User: The target is a HEAT repeat domain-containing protein from Phycisphaerales.

Target sequence: MKLEKRIPSGREKDQAAIELLERLREQLYSPNITIVRKSAFNLSWLQEDGLDILKEALFMDDSPHKTKCAAAYGLRKMRGRMKRMARQVLLEGTQSTNPEIAEVCLNALKVWDQKKTPAPPRPKAKRRKKQKRPRFEIRDIPQKGPAANRSKRSGRPANHK

Starting antibody Fv, numbered sequentially along each chain: VH: QVQLKESGPGLVQPSQTLSLTCTVSGFSVDDYFMNWVRQATGRGLEWMGGVLFGDVVMYNSALKSRLTITRDTSKSQVFLKMHSLQSEDTATYYCARMGGPDDEDGNGIDAWGQGTTVTVSS VL: DIQMTQSPASLSASLGETVTIECRASEDIDDALAWYQQKPGKSPQLLIYNEDNLDTGVPSRFSGSGSGTQYSLKINSLQSEDVASYFCQHTKHLPLTFGGGTKLELK

Folding the sequences together gives this model.
């Protein structure tokens, strides 16, 4: 796959910003999944320009699967006023005629909505939000009734690393 | 055993260049968002800038023209260089770690150095 | 840039009282908010992340609440070791910014 040069948006404050955005965009298509994930995370901090680059990577039919998944991950990580725009991109993707794009966006929205689901009221116990890292691997998990030995996976948060 | 330690000159004269080093242990600087935060005596905290992954550097816009942040993963170090010091730059300077890509919750700054006090006076 | 406005700038309270510190963001930060405690002469320490999650070892008398642009830190049953400055910070996007701080003292 050949990536055309990015046309600067006009929001960039200097040449260094233009070069950074092009580098992060190119890194989304790296064969190295760690580089791809790190680039998507970095882009999630970069407001409209980050959103535009992630959207491009998500909707390009020729984007590798890992690039589409990382783009959807980056969109889920956007916050503040960008959160509403990023969600609209994922919702638009669920309507794609490309079934890979639609599936990636549906999975991202499932993860997003699990984080937002209010816990049921507990009459006698305090709510505990911290003890769990979100699970983002939803595919291939059978949906069953109550699982007697499904344990919540809990890991220590990064604050001790 | 996460540790961060800042080192630097302590006292500098106006117009000089500040150079600070943060030496870390217990983690790789390449796996975290590494930041510099400063605090003038009796004042609030000011984020100065930080190094994201792949040596992507972001700066506070008020400081950007005189500030350079770099890192050396092989030495487990992060550096701050700030030119054209003035008395307003008198502060305690902190090296600070924020979570990386594997941190799904975005935990804030979960490890701080001891701080190093820099006084800018004639 | 997101501006963080913290109030009050200083606060005096008695042991056992409940105190509340407010933090307002200039735009929706969707719970991407941390609180820090800084005791005199010490570095800041993470107290609360993601709006209402206590860091490990933080007493349960501390709690966070809020949404959108408006957030609060609450300290129930104030103890003498809670004498510190408190700072909020957003973590939604760059640049990161802190509130101006609240200095908590005993009456």
């Amino acid at each position: 796959m050949k990536l055309e040069k990015r046309i600067p948006s006009g929001r960039e404050k200097d040449q260094a910003a233009i070069e950074l955005l092009e580098r992060l965009r190119e890194q989304l298509y790296s064969p190295n999944i760690t580089i791809v994930r790190k680039s998507a995370f970095n882009l999630s901090w970069l407001q409209e320009d980050g959103l535009d680059i992630l959207k491009e990577a998500l909707f390009m039919d020729d984007s590798p699967h890992k690039t589409k998944c990382a783009a959807a991950y980056g969109l889920r990580k956007m916050r503040g006023r960008m959160k509403r725009m990023a969600r609209q991109v994922l919702l638009e993707g669920t309507q794609s005629t490309n079934p890979e794009i639609a599936e990636v966006c549906l999975n991202a929205l499932k993860v997003w909505d699990q984080k937002k689901t209010p816990a049921p009221p507990r009459p006698k116990a305090k709510r505990r939000k911290k003890q769990k890292r979100p699970r983002f691997e939803i595919r291939d998990i059978p949906q069953k009734g109550p699982a007697a030995n499904r344990s919540k996976r809990s890991g220590r948060p990064a604050n001790h690393k | 055993q996460v540790q961060l330690k800042e080192s630097g000159p302590g006292l500098v004269q106006p117009s000089q260049t500040l150079s600070l080093t943060c030496t870390v242990s217990g983690f790789s600087v390449d796996d975290y968002f590494m930041n510099w935060v400063r605090q003038a005596t009796g004042r609030g905290l000011e984020w100065m800038g930080g190094v994201l992954f792949g040596d992507v550097v972001m700066y506070n816009s008020a400081l950007k023209s005189r500030l350079t942040i770099t890192r050396d993963t092989s030495k487990s170090q992060v550096f701050l260089k700030m030119h054209s010091l003035q008395s307003e730059d008198t502060a305690t300077y902190y090296c600070a770690r924020m979570g990386g890509p594997d941190d799904e919750d975005g935990n804030g700054i979960d490890a701080w150095g001891q701080g190093t006090t820099v006084t800018v006076s004639s | 840039d997101i501006q963080m406005t913290q109030s009050p700038a200083s606060l005096s309270a008695s042991l056992g009282e409940t105190v509340t510190i407010e933090c307002r963001a200039s735009e929706d930060i969707d719970d991407a908010l941390a609180w820090y405690q800084q005791k005199p002469g010490k570095s800041p320490q993470l107290l609360i992340y993601n709006e209402d999650n206590l860091d490990t070892g933080v007493p349960s008398r501390f709690s966070g609440s809020g949404s959108g642009t408006q957030y609060s830190l609450k300290i129930n049953s104030l103890q003498s070791e809670d004498v510190a400055s408190y700072f909020c910070q957003h973590t939604k996007h760059l640049p990161l910014t802190f509130g101006g701080g609240t200095k908590l003292e005993l009456k």

Expert: All structures and binding effects here are predicted, and none is measured.

User: What's the binding verdict on heavy-chain p.Glu104Asp?

Expert: Indifferent: no real change is predicted. This CDR-H3 residue keeps its charge but shortens, brushing target Lys115 instead of Lys77. The pose shifts, and light-chain Thr91 loses its backbone hydrogen bond to target Arg79. The starting design remains the incumbent.

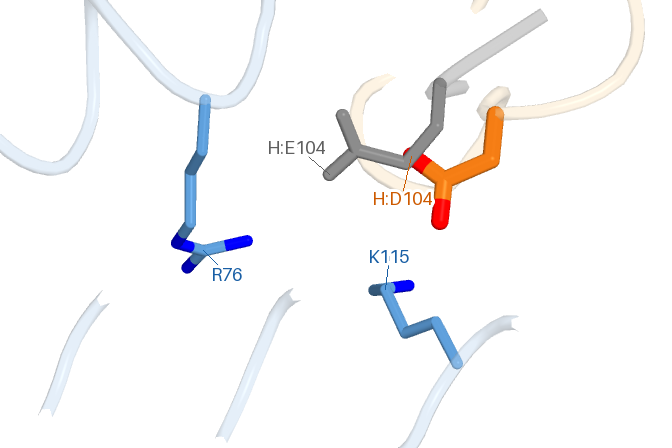
Heavy-chain p.Glu104Asp near target Arg76 and Lys115, with the old side chain gray, the new one orange and target residues blue. The close-ups each come from a single predicted structure, whose polar contacts are dashed; a bond that most other predictions lack is treated as absent in the text.

User: What is expected of heavy-chain p.Arg97Leu/p.Asp103Tyr with light-chain p.Asn50Tyr?

Expert: Binding is likely impaired. In the incumbent, CDR-H3 Arg97 has no steady target contact, Asp103 rests against target Ala158, and CDR-L2 Asn50 grazes target Lys129. The mutant has no reliable pose, so the responsible substitution is unclear.

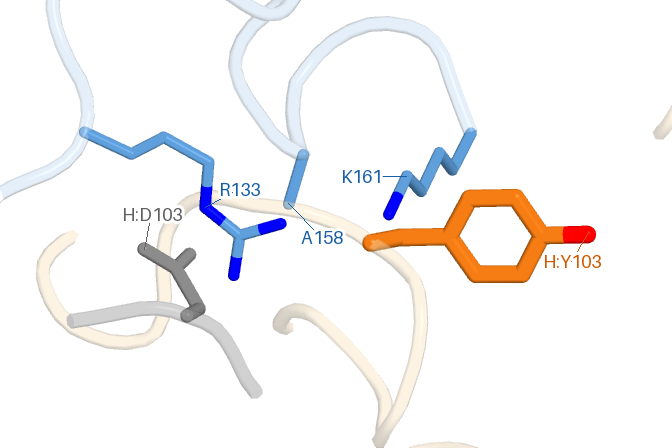
Heavy-chain p.Asp103Tyr overlaid on the incumbent's pose, near target Arg133, Ala158 and Lys161.

User: Does heavy-chain p.Gly100Leu/p.Asp103Lys with light-chain p.Leu94Ile reduce binding?

Expert: Yes, it is predicted to. Heavy-chain Gly100 originally skims target Phe41, and CDR-L3 Leu94 lies against target Trp45. Swapping an acid for lysine may suit this basic target poorly, but the mutant cannot be placed confidently and no substitution is isolated.

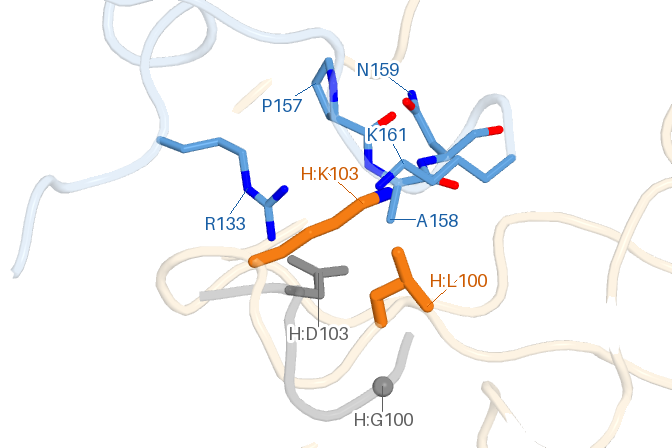
Heavy-chain p.Gly100Leu/p.Asp103Lys overlaid on the incumbent's pose, near target Arg133, Pro157 and Ala158.

User: How does heavy-chain p.Gly100Leu/p.Asp110Glu with light-chain p.Asp52Ala compare with the incumbent?

Expert: It probably underperforms, with no dependable pose predicted. Alanine cannot keep the salt bridges from CDR-L2 Asp52 to target Arg127 and Lys129, while heavy-chain Asp110 has no steady contact to lose. Leucine at heavy-chain 100 may also crowd the loop, though it never appears alone.

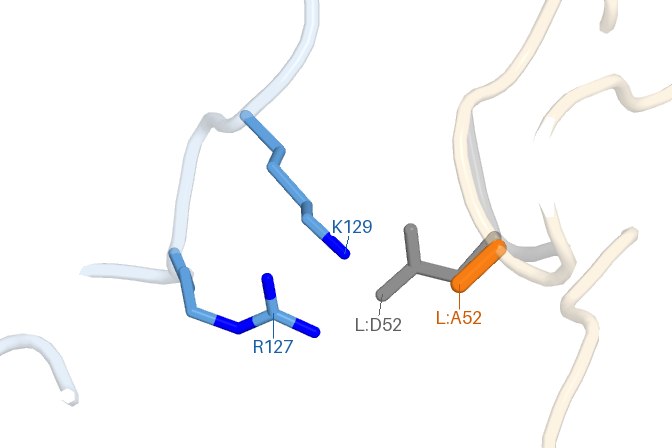
Light-chain p.Asp52Ala overlaid on the incumbent's pose, near target Arg127 and Lys129.

User: Is heavy-chain p.Pro101Ala with light-chain p.Tyr49Phe/p.Asn50Tyr beneficial, detrimental or neutral?

Expert: Detrimental, by prediction. The backbone of heavy-chain Pro101 hydrogen-bonds to target Arg37 and Tyr73, and alanine may loosen that arrangement. Light-chain framework Tyr49 has no steady contact, and Asn50 only a glancing one. The mutant's pose is too uncertain to assign a cause.

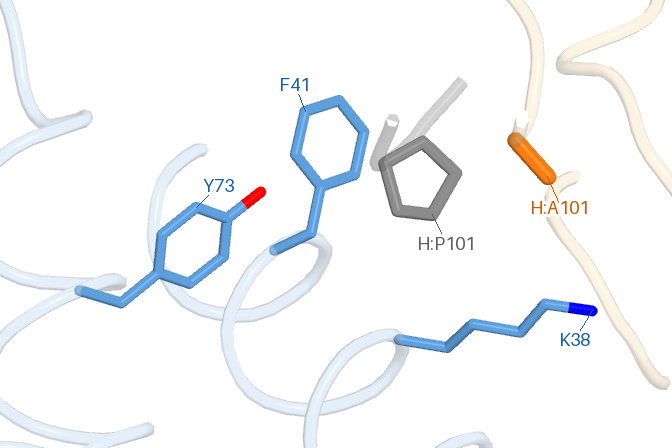
Heavy-chain p.Pro101Ala overlaid on the incumbent's pose, near target Lys38, Phe41 and Tyr73.

User: Would heavy-chain p.Phe53Leu/p.Glu104Asp with light-chain p.Asp30Tyr make a stronger or weaker binder?

Expert: Much stronger, as modelled, and it becomes the incumbent. CDR-H2 Leu53 keeps phenylalanine's packing against target Lys38 and Phe41 and its backbone hydrogen bond to Asn42. CDR-L1 Tyr30 trades a salt bridge with target Lys83 for packing against Gly80 and Arg81, whose backbone and long side chain offer a ring somewhere to rest. Heavy-chain Asp104 only grazes target Arg133 and Lys152.

As the pose shifts, heavy-chain Leu52 gains target Trp45 and light-chain Thr91 loses its bond to target Arg79. Since p.Glu104Asp alone is neutral, the other substitutions probably matter more, but their shares are unknown.

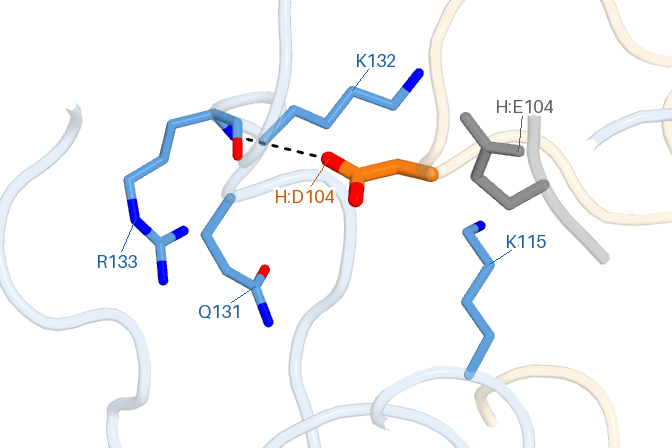
Heavy-chain p.Glu104Asp near target Lys115, Gln131, Lys132 and Arg133.

User: What's the verdict on heavy-chain p.Gly99Val?

Expert: Unfavorable: weaker predicted binding. Glycine lightly touches target Phe41, whereas valine makes no steady contact in the shifted pose. A branched side chain may restrict the shape of CDR-H3.

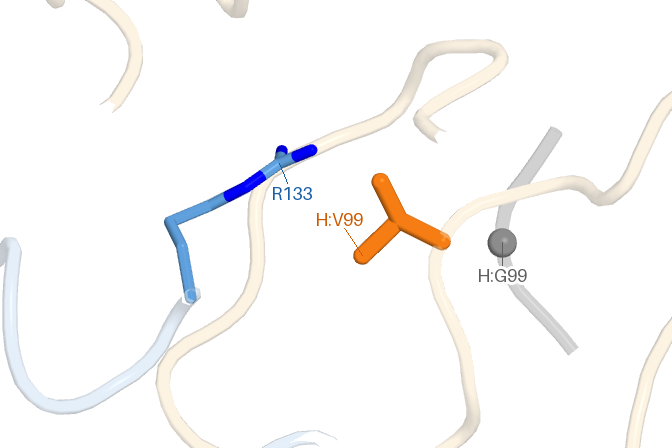
Heavy-chain p.Gly99Val near target Arg133.

User: Report the expected outcome of heavy-chain p.Asp103Glu.

Expert: Likely comparable to the incumbent, which stays. Asp103 has no steady contact here. With a shift in pose, the longer glutamate forms a salt bridge with target Arg76 and lies against Val111 and Lys115, yet these contacts bring no clear predicted gain.

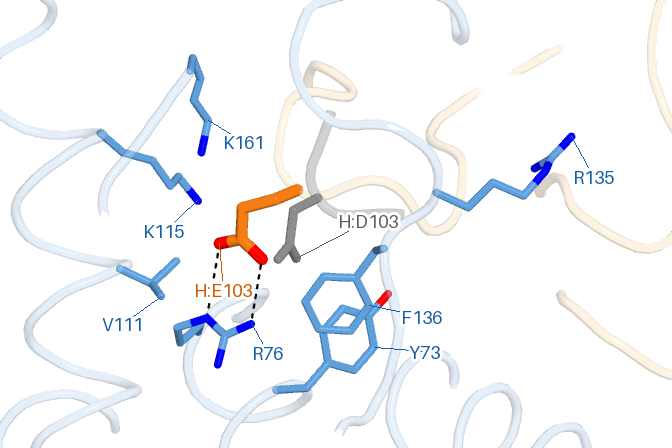
Heavy-chain p.Asp103Glu near target Arg76, Val111 and Lys115.

User: Does heavy-chain p.Gly99Val with light-chain p.Asn53Gln/p.His93Thr reduce binding?

Expert: Yes, the prediction is weaker. The pose shifts, with heavy-chain Val99 just brushing target Phe41, as glycine does. CDR-L2 position 53 has no steady contact either way, and CDR-L3 Thr93 only grazes target Gln47, where histidine packs. The valine is unfavorable alone, so it could account for the loss.

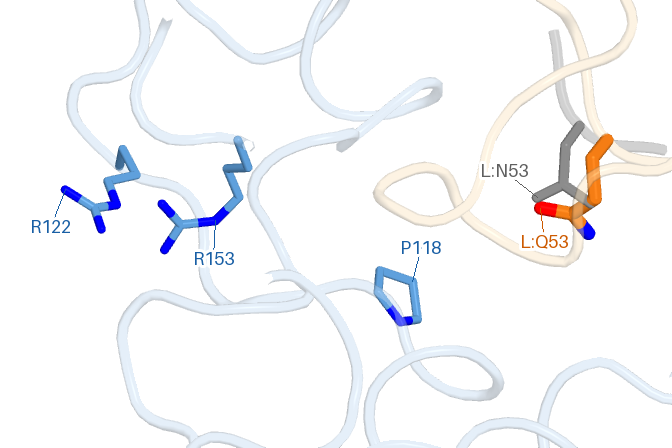
Light-chain p.Asn53Gln near target Pro118, Arg122 and Arg153.

User: Evaluate light-chain p.Leu96Phe against the incumbent.

Expert: It probably underperforms by a wide margin. Both side chains meet target Trp45 from CDR-L3, but the mutant adopts a different pose. The larger, rigid ring may not fit the space that leucine fills.

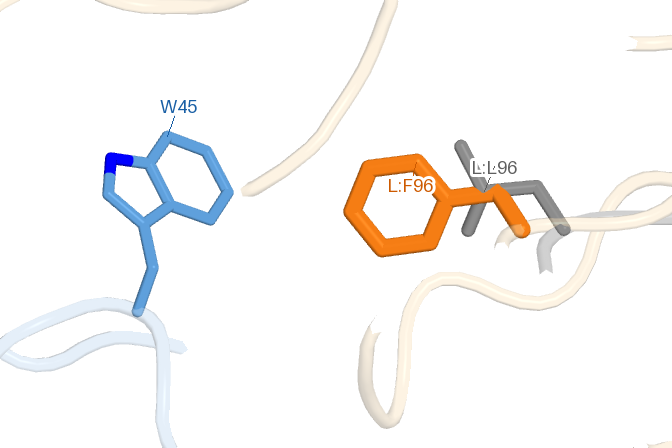
Light-chain p.Leu96Phe beside target Trp45.

User: Which label fits heavy-chain p.Gly106Arg: beneficial, detrimental or neutral?

Expert: Beneficial in the prediction, making this the incumbent. Neither residue contacts the target steadily. The pose shifts, heavy-chain Asp104 gains a backbone hydrogen bond to target Lys77, and heavy-chain Pro101 loses its bond to target Tyr73. The benefit may come indirectly, through reshaping CDR-H3.

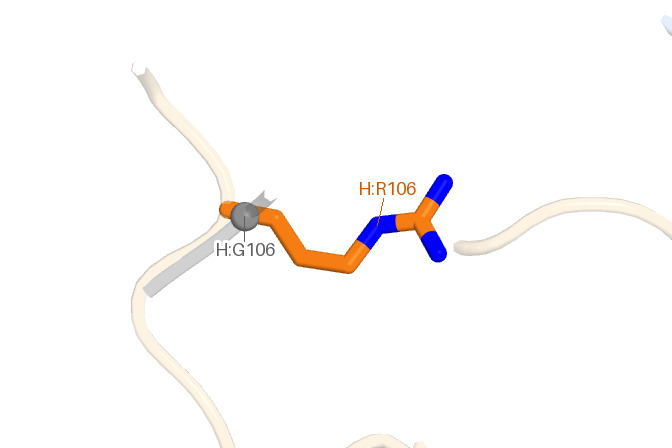
Heavy-chain p.Gly106Arg, with no target residue close enough to draw.

User: With heavy-chain p.Asp30Phe, would you call the binder stronger or weaker?

Expert: Weaker, as computed. CDR-H1 Asp30 forms a salt bridge with target Lys38, which phenylalanine merely brushes in a shifted pose. The ring seems to add bulk with nothing to offset the lost pairing.

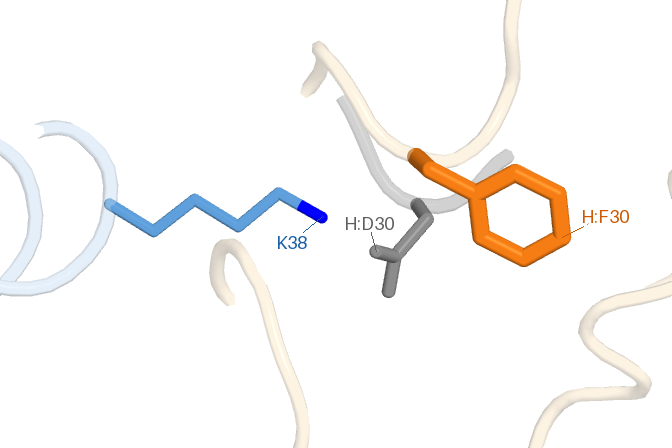
Heavy-chain p.Asp30Phe beside target Lys38.

User: What's the binding verdict on heavy-chain p.Asp31Pro?

Expert: Unfavorable: far weaker predicted binding. Neither residue has a steady target contact here, but the pose shifts and heavy-chain Arg71 ends up near target Lys38. Proline may distort CDR-H1, and those neighboring positive charges may add repulsion.

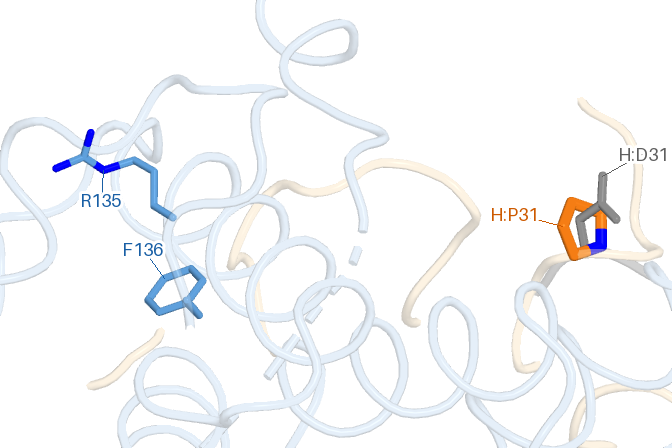
Heavy-chain p.Asp31Pro near target Arg135 and Phe136.

User: What outcome is expected for heavy-chain p.Leu52Gln?

Expert: Binding is likely severely impaired. CDR-H2 Leu52 nestles against target Asn42 and Trp45, and with glutamine no convincing pose emerges. A polar amide is probably a poor replacement for a hydrophobic side chain beside the tryptophan ring.

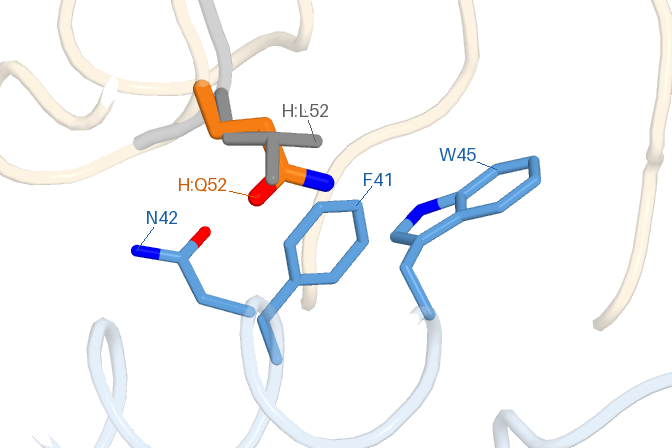
Heavy-chain p.Leu52Gln overlaid on the incumbent's pose, near target Phe41, Asn42 and Trp45.

User: Does heavy-chain p.Asp30Gly reduce binding?

Expert: No, predicted binding holds, and the incumbent stays. The salt bridge to target Lys38 fades to a light touch, but in the shifted pose heavy-chain Gly100 and Pro101 gain backbone hydrogen bonds to target Lys77 and Tyr73, respectively. These may compensate, so the bridge looks dispensable, and phenylalanine's bulk may be part of its penalty.

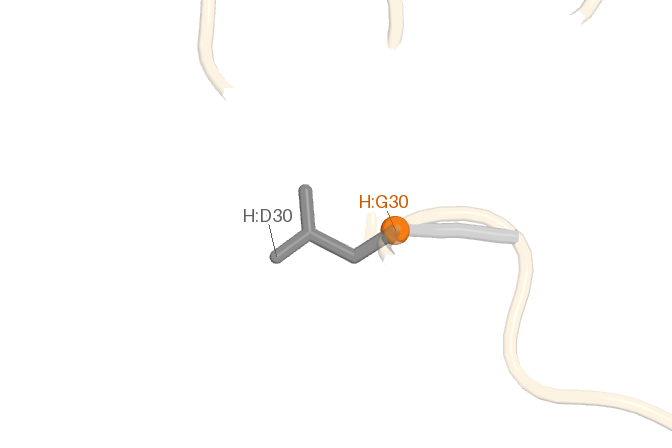
Heavy-chain p.Asp30Gly, with no target residue close enough to draw.

User: How does heavy-chain p.Leu53His/p.Asp104Tyr with light-chain p.Tyr30Gln compare with the incumbent?

Expert: It probably falls far short, with no trustworthy pose predicted. In the incumbent, heavy-chain Leu53 lies against target Lys38 and Phe41, Asp104 makes a backbone hydrogen bond to target Lys77, and light-chain Tyr30 covers target Gly80 and Arg81. Making both packing residues more polar could hurt, as could losing the acid, but the effects cannot be separated.

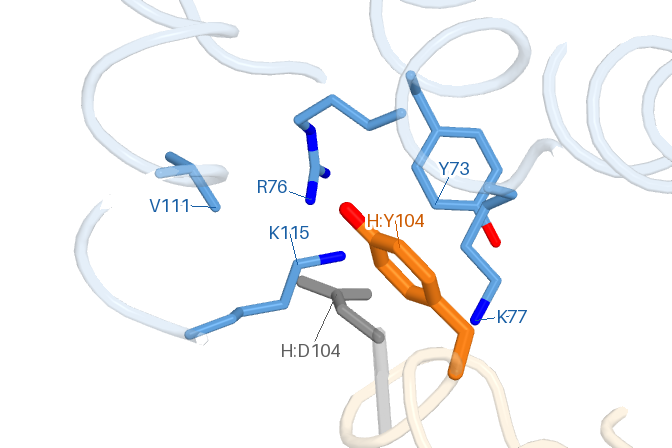
Heavy-chain p.Asp104Tyr overlaid on the incumbent's pose, near target Tyr73, Arg76 and Lys77.

User: Choose a label for heavy-chain p.Gly54Leu: beneficial, detrimental or neutral.

Expert: Beneficial, with a large predicted gain, and it becomes the incumbent. Glycine only skims target Lys38, whereas leucine packs against target Ile35, Lys38 and Ser39 in a different pose. It plausibly extends the hydrophobic face of CDR-H2 along this helix, although the rearrangement may contribute too.

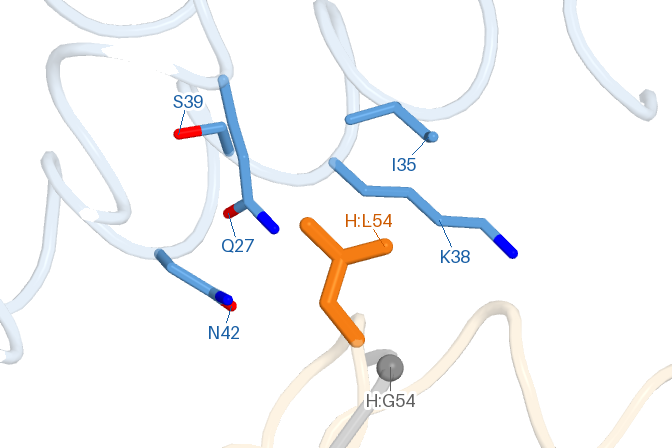
Heavy-chain p.Gly54Leu near target Ile35, Lys38, Ser39 and Asn42.

User: Which design is best overall, and what does this target want?

Expert: The best carries heavy-chain p.Phe53Leu/p.Gly54Leu/p.Glu104Asp/p.Gly106Arg and light-chain p.Asp30Tyr. It is predicted to bind far better than the start, with a confidently modelled interface.

Its sequence: VH: QVQLKESGPGLVQPSQTLSLTCTVSGFSVDDYFMNWVRQATGRGLEWMGGVLLLDVVMYNSALKSRLTITRDTSKSQVFLKMHSLQSEDTATYYCARMGGPDDDDRNGIDAWGQGTTVTVSS VL: DIQMTQSPASLSASLGETVTIECRASEDIYDALAWYQQKPGKSPQLLIYNEDNLDTGVPSRFSGSGSGTQYSLKINSLQSEDVASYFCQHTKHLPLTFGGGTKLELK

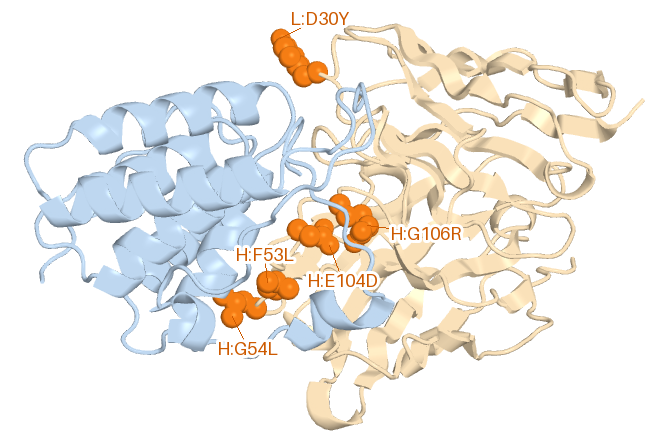
The final complex, with the target pale blue, the binder pale orange and side chains that differ from the start as orange spheres.

The predictions favor closely fitted hydrophobic side chains on the target's helical patch from Ile35 to Trp45. Heavy-chain Leu53 and Leu54 cover the area around target Lys38, while heavy-chain Phe33, Leu52 and Met98 and light-chain Leu94 and Leu96 surround target Trp45. Light-chain Tyr30 adds a ring against target Gly80, Arg81 and Arg84, though its contribution is not isolated.

Around that core, heavy-chain Asp30 and Asp31 pair with target Lys38, and heavy-chain Asp103 with target Arg76, while CDR-H3 makes backbone hydrogen bonds to target Arg37, Tyr73 and Lys77. Acids suit these basic surroundings, but an extra salt bridge need not improve predicted binding, and arginine is favored at heavy-chain 106, away from the target.

The predictions argue against glutamine at heavy-chain 52, phenylalanine at light-chain 96 or heavy-chain 30, proline at heavy-chain 31 and valine at heavy-chain 99.